Editing an antibody against an Alkalibacillus thioredoxin family protein

The starting design is an antibody Fv that grips the N-terminal strand of its target, a thioredoxin family protein from Alkalibacillus. Its heavy chain also covers an acidic helix, and its light chain reaches a neighbouring aromatic patch. All structures and binding effects here are model predictions, and experiments might show otherwise.

Target sequence: MSQTETLQSIEEVRAFVAENDHALLFISSQGCSVCSALWPRIQDELETYDNIALGYVDVDEVKEVSGEYLVFTAPITLVFQNQKEVMREDRFIRIEAFSEKMDLMLT

Starting design: VH: QVQLQQPGTELVKPGASVKLSCKASGYTFTKHRMHWVKQRPGQGLEWIGHIRPSYGITNYNEKFKRMATLTVDKSSSTAYMQLSSLTSEDSAVYYCARLITFRGNAMDYWGQGTSVTVSS VL: EIQMTQTTSSLSASLGDRVTISCRASQDIMNFLNWYQQKPDGTVKLLIYYANRLHSGVPSRFSGSGSGTDYSLTISNLEQEDIATYFCQQTKSSPETFGGGTKLEIK

Computed backbone of the complex, before any changes:
């Protein structure tokens, strides 16, 4: 089971990225059916790892994320390693390829 | 043995302020958000807000933003909530609760609650 | 603001029964749903987090289920110590909100 938290301000997003050596931000929007379908898939792919933190952000709640992380569509999955963005996937994410990249990074 | 210690009661006059304390022990204080929750007698629970102790970052329910101020003292592992301009509608039990990291923002340990009575 | 509805405010059951307490969200909360037990003396404990994950030290007779907008807490083999009020909580969006509670009494 993957471990997640919701992030409700830009300050919380910044702290989340700063506090975790591996961090994933899932950036959603209100009423996004693709987001609702994809988020569980991301969690399932990462449930066996214990060295990555998963953060859920609603861009309609935390509007600063758009400008700070250059997010112009939803969903967007960002992965940070040691506070640096190393992966960015949009709604057309290929789950198998994503899973392979994550496995190389986390093992 | 995570513990959150809160004083039991506070009697306050209308228009006054009160500062409620929540002393944490048994864990690394700066690693967990501290939440505050209101419960009026016979009623449900209302989320007031939370604070991340490491950076002092707060997030408030807009309903409480004008009257509640959350702070921490990292050296004493104590969280505080100041409630200002109190009215009889603010009479309630006020809980502090620790957020369990990476568990869907759940609150795994709760204080015993402080009963605040606002009366003239 | 996401409204959480527990339509059953009070419930009576016998020792050994299986009871189910329902919680409905006004919009998809993506499993960001927690269950709490409040004893008559005011003591609050976490039971279930992220819709269906059992918190450490909670008896296995408690279980959570649901997704989207509809969630449930199930208590099997009801015991005397289960006399309490049960609250659901969503943490997907700020402000975090609680259901109105379901008071469980044992006859």

Numbering runs sequentially along each chain, not by an antibody scheme. Heavy-chain residues 102 to 104 pair backbone to backbone with target T4, and heavy-chain R33 forms salt bridges with target E5 and E12. Each design is compared with the parent sequence, the best so far.

Problem: Heavy-chain F102, in CDR-H3, lies against target Q3, E5 and A53. What does F102->I do?

Solution: It is predicted to improve binding and enters the parent sequence. Isoleucine contacts target M1 instead, and the loop's backbone bonds to T4 disappear. The contacts do not clearly explain the gain, though the ring may have been too bulky.

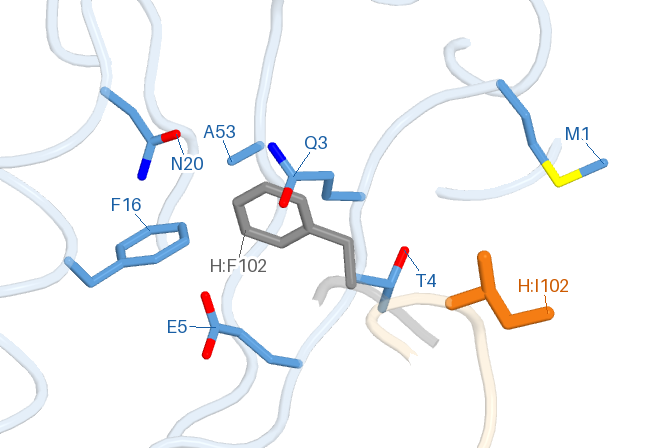
Heavy-chain F102->I near target M1, Q3, T4 and E5, with the old side chain gray, the new one orange and target residues blue. Each close-up shows one of several predicted models, with close polar atoms joined by dashes; the text counts only contacts that most of the models share.

Problem: Light-chain M30 rests on target S36, W39 and Y56, and light-chain K92 pairs with target D58. How does M30->F/K92->R fare?

Solution: The pair is predicted to impair binding and is dropped. Arginine keeps the salt bridge and adds a hydrogen bond to Y56, but phenylalanine reaches only S36. Lost aromatic contact may be the cost.

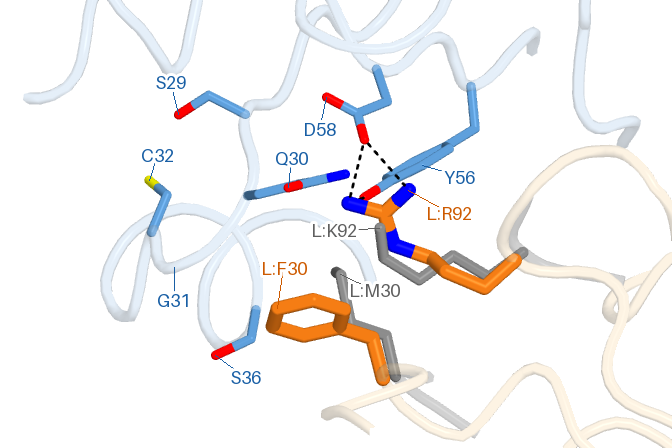
Light-chain M30->F/K92->R near target S36, Y56 and D58.

Problem: Heavy-chain S54 hydrogen-bonds to target E19, heavy-chain I102 touches target M1, and light-chain M30 covers the aromatic patch. What follows from heavy-chain S54->A/I102->G with light-chain M30->F?

Solution: Predicted binding improves, and all three are kept. Alanine makes no lasting contact, the backbone pairing with target T4 returns, and phenylalanine now covers S36, W39 and Y56. Glycine may let the loop settle against the strand, but no edit can take sole credit.

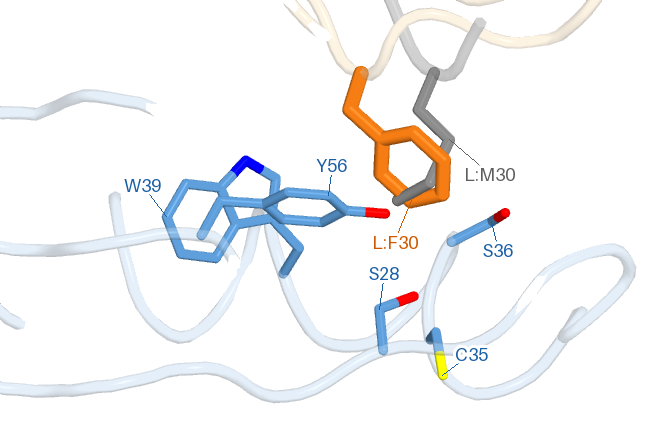
Light-chain M30->F beside target S36, W39 and Y56.

Problem: Heavy-chain G102 bonds to the backbone of target T4, and light-chain F30 sits on the aromatic patch. What about heavy-chain G102->F with light-chain F30->M?

Solution: These reversions are predicted to impair binding greatly, so the parent sequence stays. The T4 bond survives, but methionine misses target S36 and other light-chain packing on the strand is lost. The earlier gain probably owes much to one or both of these positions.

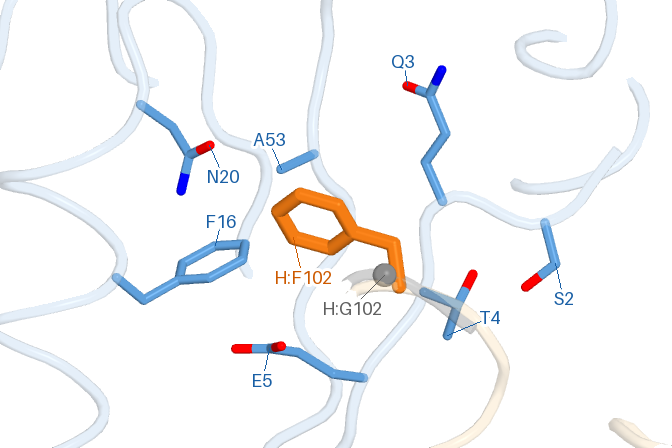
Heavy-chain G102->F near target Q3, T4, E5 and A53.

Problem: Heavy-chain I57 leans on target E11, and heavy-chain G104 pairs with target T4. What is expected of I57->L/G104->D?

Solution: A large loss of binding is predicted, and neither is kept. Leucine adds contact with target E12 and aspartate hydrogen-bonds to Q43, but heavy-chain residues 102 and 103 lose their T4 bonds. A side chain at 104 may crowd the strand.

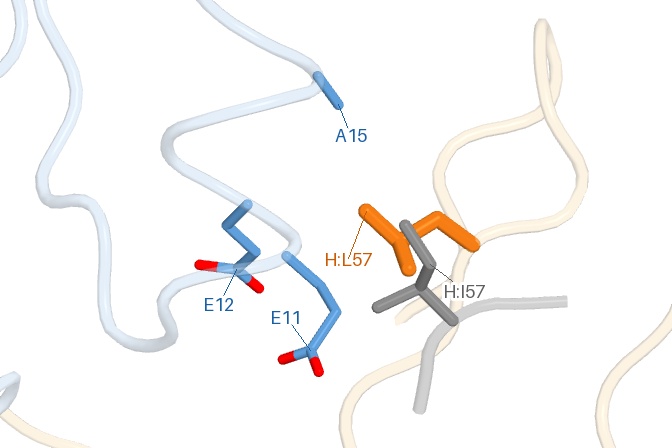
Heavy-chain I57->L beside target E11, E12 and A15.

Problem: Heavy-chain Y55, in CDR-H2, lies on target E19 and hydrogen-bonds to it. Does Y55->Q matter?

Solution: Predicted binding is essentially unchanged, and the parent sequence stands. Glutamine only grazes E19, suggesting that this contact contributes little.

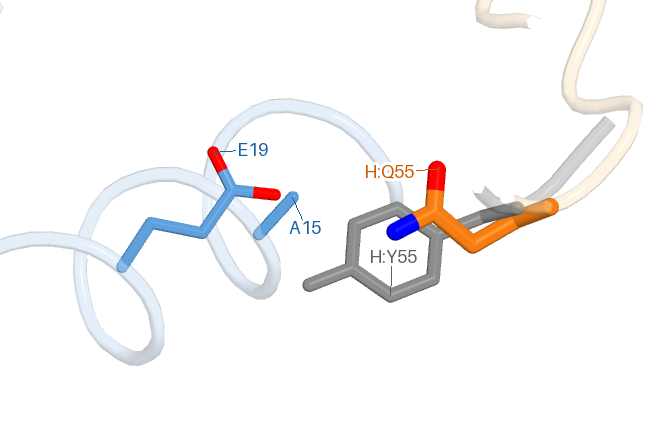
Heavy-chain Y55->Q near target A15 and E19.

Problem: Heavy-chain N59 hydrogen-bonds to target Q8. How does N59->Y compare?

Solution: Tyrosine is predicted to impair binding and is discarded. It presses against Q8 without the hydrogen bond, and the backbone of light-chain T91 also loses its bond to Q8. A small polar group seems to suit this spot better.

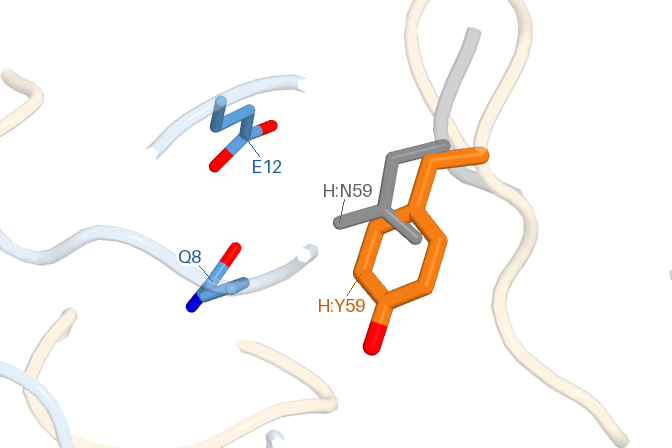
Heavy-chain N59->Y near target Q8 and E12.

Problem: Heavy-chain R52 contacts target A15 and forms a salt bridge with E19, while light-chain E96 skims target Q8. What happens with heavy-chain R52->F and light-chain E96->Y?

Solution: Together they are predicted to improve binding and join the parent sequence. Phenylalanine gives up the salt bridge and hardly reaches A15, while tyrosine both packs against Q8 and hydrogen-bonds to it. Better coverage of Q8, or one less negative charge facing an acidic target, may be responsible.

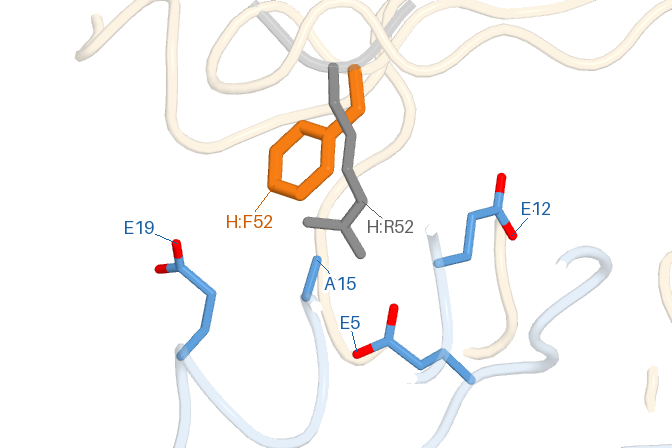
Heavy-chain R52->F near target E12, A15 and E19.

Problem: Light-chain Y96, in CDR-L3, now holds target Q8. What does Y96->Q do?

Solution: This single edit is predicted to impair binding sharply, so tyrosine stays. Glutamine scarcely meets Q8. It is also neutral and able to hydrogen-bond, which suggests that the ring's bulk is what counts.

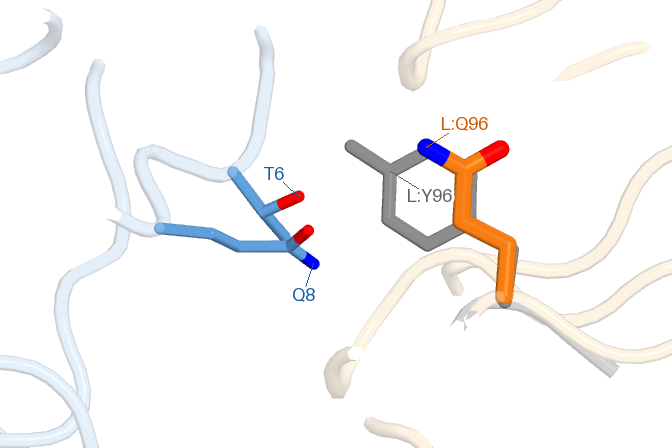
Light-chain Y96->Q near target T6 and Q8.

Problem: Heavy-chain T101 brushes target E5, and light-chain Y50 contacts target T4 and Q43 and hydrogen-bonds to W39. How does heavy-chain T101->H with light-chain Y50->T fare?

Solution: Predicted binding holds about level, and the edits are not adopted. Threonine loses touch with the target, but histidine hydrogen-bonds to target Q3 and light-chain R53 gains a salt bridge with target E47. Gains and losses may cancel.

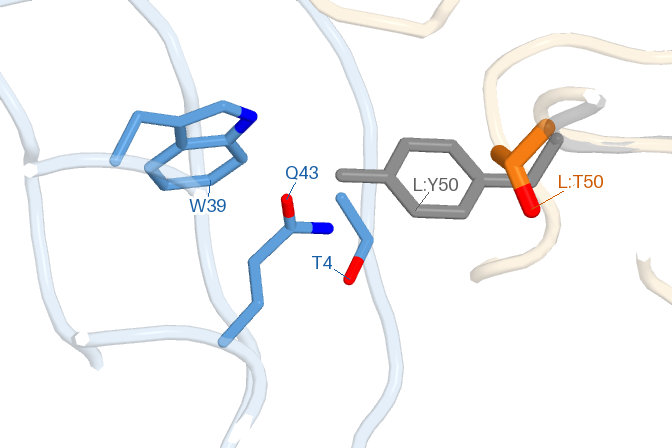
Light-chain Y50->T near target T4, W39 and Q43.

Problem: Heavy-chain Y55 spans target A15 and E19, and heavy-chain R103 pairs with the backbone of target T4. What comes of Y55->H/R103->N?

Solution: The design is predicted to impair binding severely and is set aside. Histidine keeps a hydrogen bond to E19, but asparagine is left barely in reach of T4. Since position 55 tolerated glutamine, position 103 is the likelier cause.

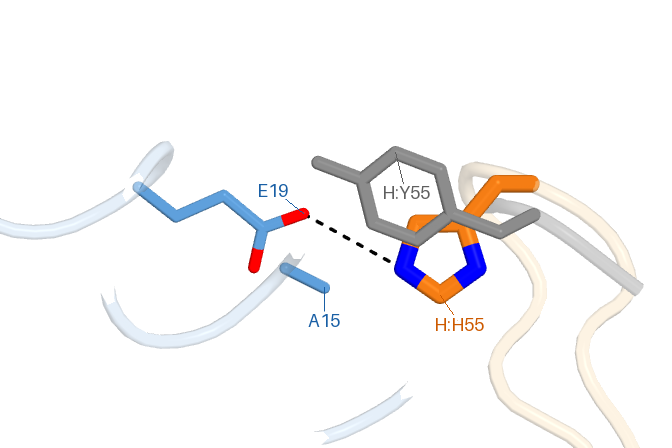
Heavy-chain Y55->H near target A15 and E19.

Problem: Heavy-chain F52 grazes target A15, light-chain Y50 hydrogen-bonds to target W39, and light-chain S94 lies on target Q8 with a backbone bond to E61. What about heavy-chain F52->V with light-chain Y50->F/S94->L?

Solution: Binding is predicted to weaken, leaving the parent sequence in place. Valine skims target E12, and phenylalanine and leucine keep their packing but lose the bonds to W39 and E61. Those losses may matter, though the three edits cannot be separated.

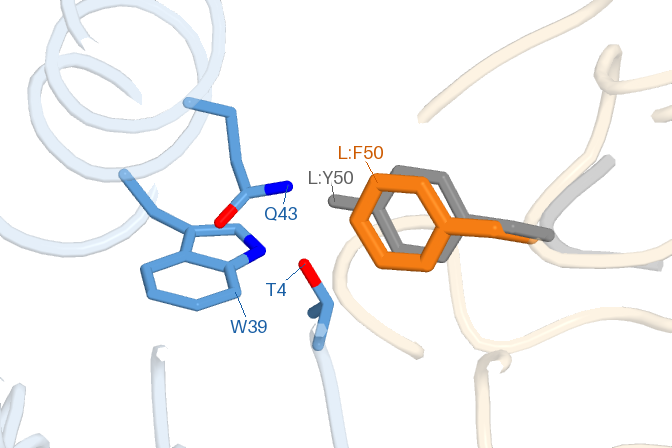
Light-chain Y50->F near target T4, W39 and Q43.

Problem: Heavy-chain R33, in CDR-H1, bridges target E5 and E12, and heavy-chain R103 runs along target T4. What does R33->M/R103->L do?

Solution: It is predicted to impair binding drastically and is dropped. No reliable pose emerges, so new contacts cannot be described. Removing two positive charges opposite an acidic surface is a plausible cause.

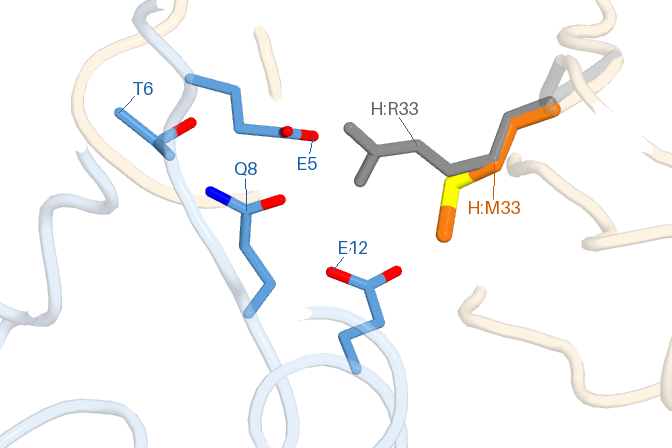
Heavy-chain R33->M, laid onto the parent sequence's pose, near target E5 and E12.

Problem: Heavy-chain L99 has no lasting target contact, and heavy-chain R103 bonds to the backbone of target T4. How does L99->E/R103->K compare?

Solution: The pair is predicted to improve binding and is carried forward. Lysine preserves the T4 bond, while glutamate lies near the like-charged target E5, normally a liability. Light-chain K92 and S94 gain bonds around target Q8 and E61, but these also arose in a much poorer design, so the contacts leave the gain unexplained.

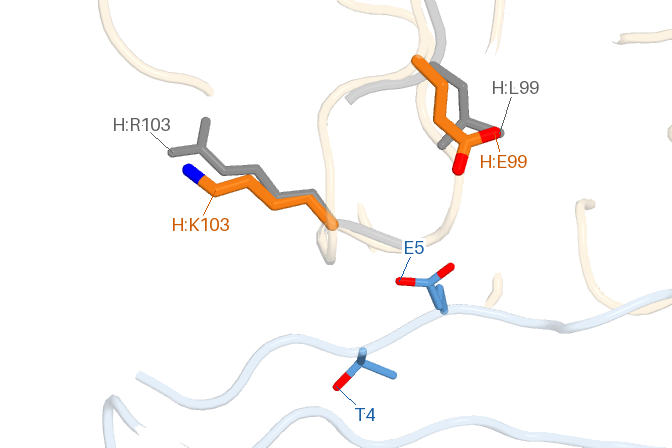
Heavy-chain L99->E/R103->K near target T4 and E5.

Problem: Heavy-chain N105 touches target E5 and hydrogen-bonds to both backbone and side chain of T6, which the backbone of light-chain T91 also bonds. What follows from heavy-chain N105->Y with light-chain T91->V?

Solution: A steep fall in binding is predicted, and the parent sequence remains. The complex cannot be placed with confidence. Tyrosine is probably too large to reproduce asparagine's close polar fit, though valine may contribute.

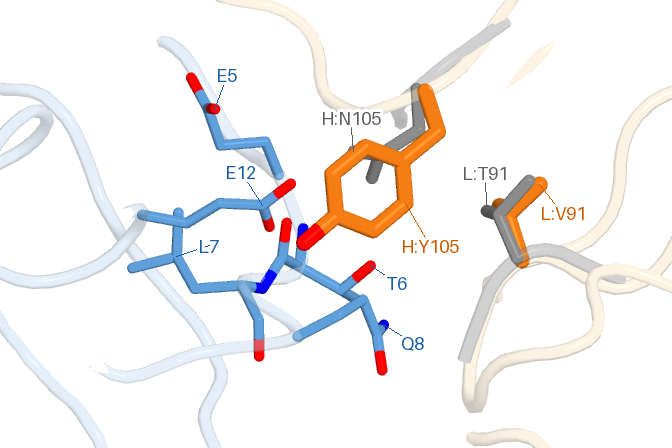
Heavy-chain N105->Y and light-chain T91->V, laid onto the parent sequence's pose, near target E5, T6 and Q8.

The best design carries heavy-chain R52->F/S54->A/L99->E/F102->G/R103->K and light-chain M30->F/E96->Y. It is predicted to bind far better than the start, with a confidently modelled interface.

Final design: VH: QVQLQQPGTELVKPGASVKLSCKASGYTFTKHRMHWVKQRPGQGLEWIGHIFPAYGITNYNEKFKRMATLTVDKSSSTAYMQLSSLTSEDSAVYYCAREITGKGNAMDYWGQGTSVTVSS VL: EIQMTQTTSSLSASLGDRVTISCRASQDIFNFLNWYQQKPDGTVKLLIYYANRLHSGVPSRFSGSGSGTDYSLTISNLEQEDIATYFCQQTKSSPYTFGGGTKLEIK

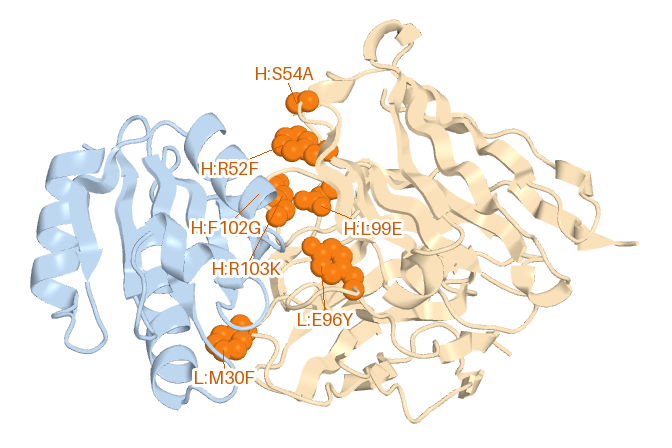
The whole final complex, with the target pale blue, the binder pale orange and side chains that differ from the start as orange spheres.

The predictions favor a heavy-chain loop lying close along target T4 to T6, with glycines at 102 and 104, lysine or arginine at 103, and asparagine at 105. They favor keeping heavy-chain R33 between target E5 and E12, and flanking target Q8 with small polar heavy-chain N59 and aromatic light-chain Y96. Light-chain F30 and F32 cover target W39 and Y56, with light-chain K92 beside target D58. Contacts with target E19 appear more negotiable. The changes to avoid are bulk against the strand, loss of the ring at light-chain 96, and removal of the positive charges at heavy-chain 33 and 103, though several of these lessons rest on edits made together.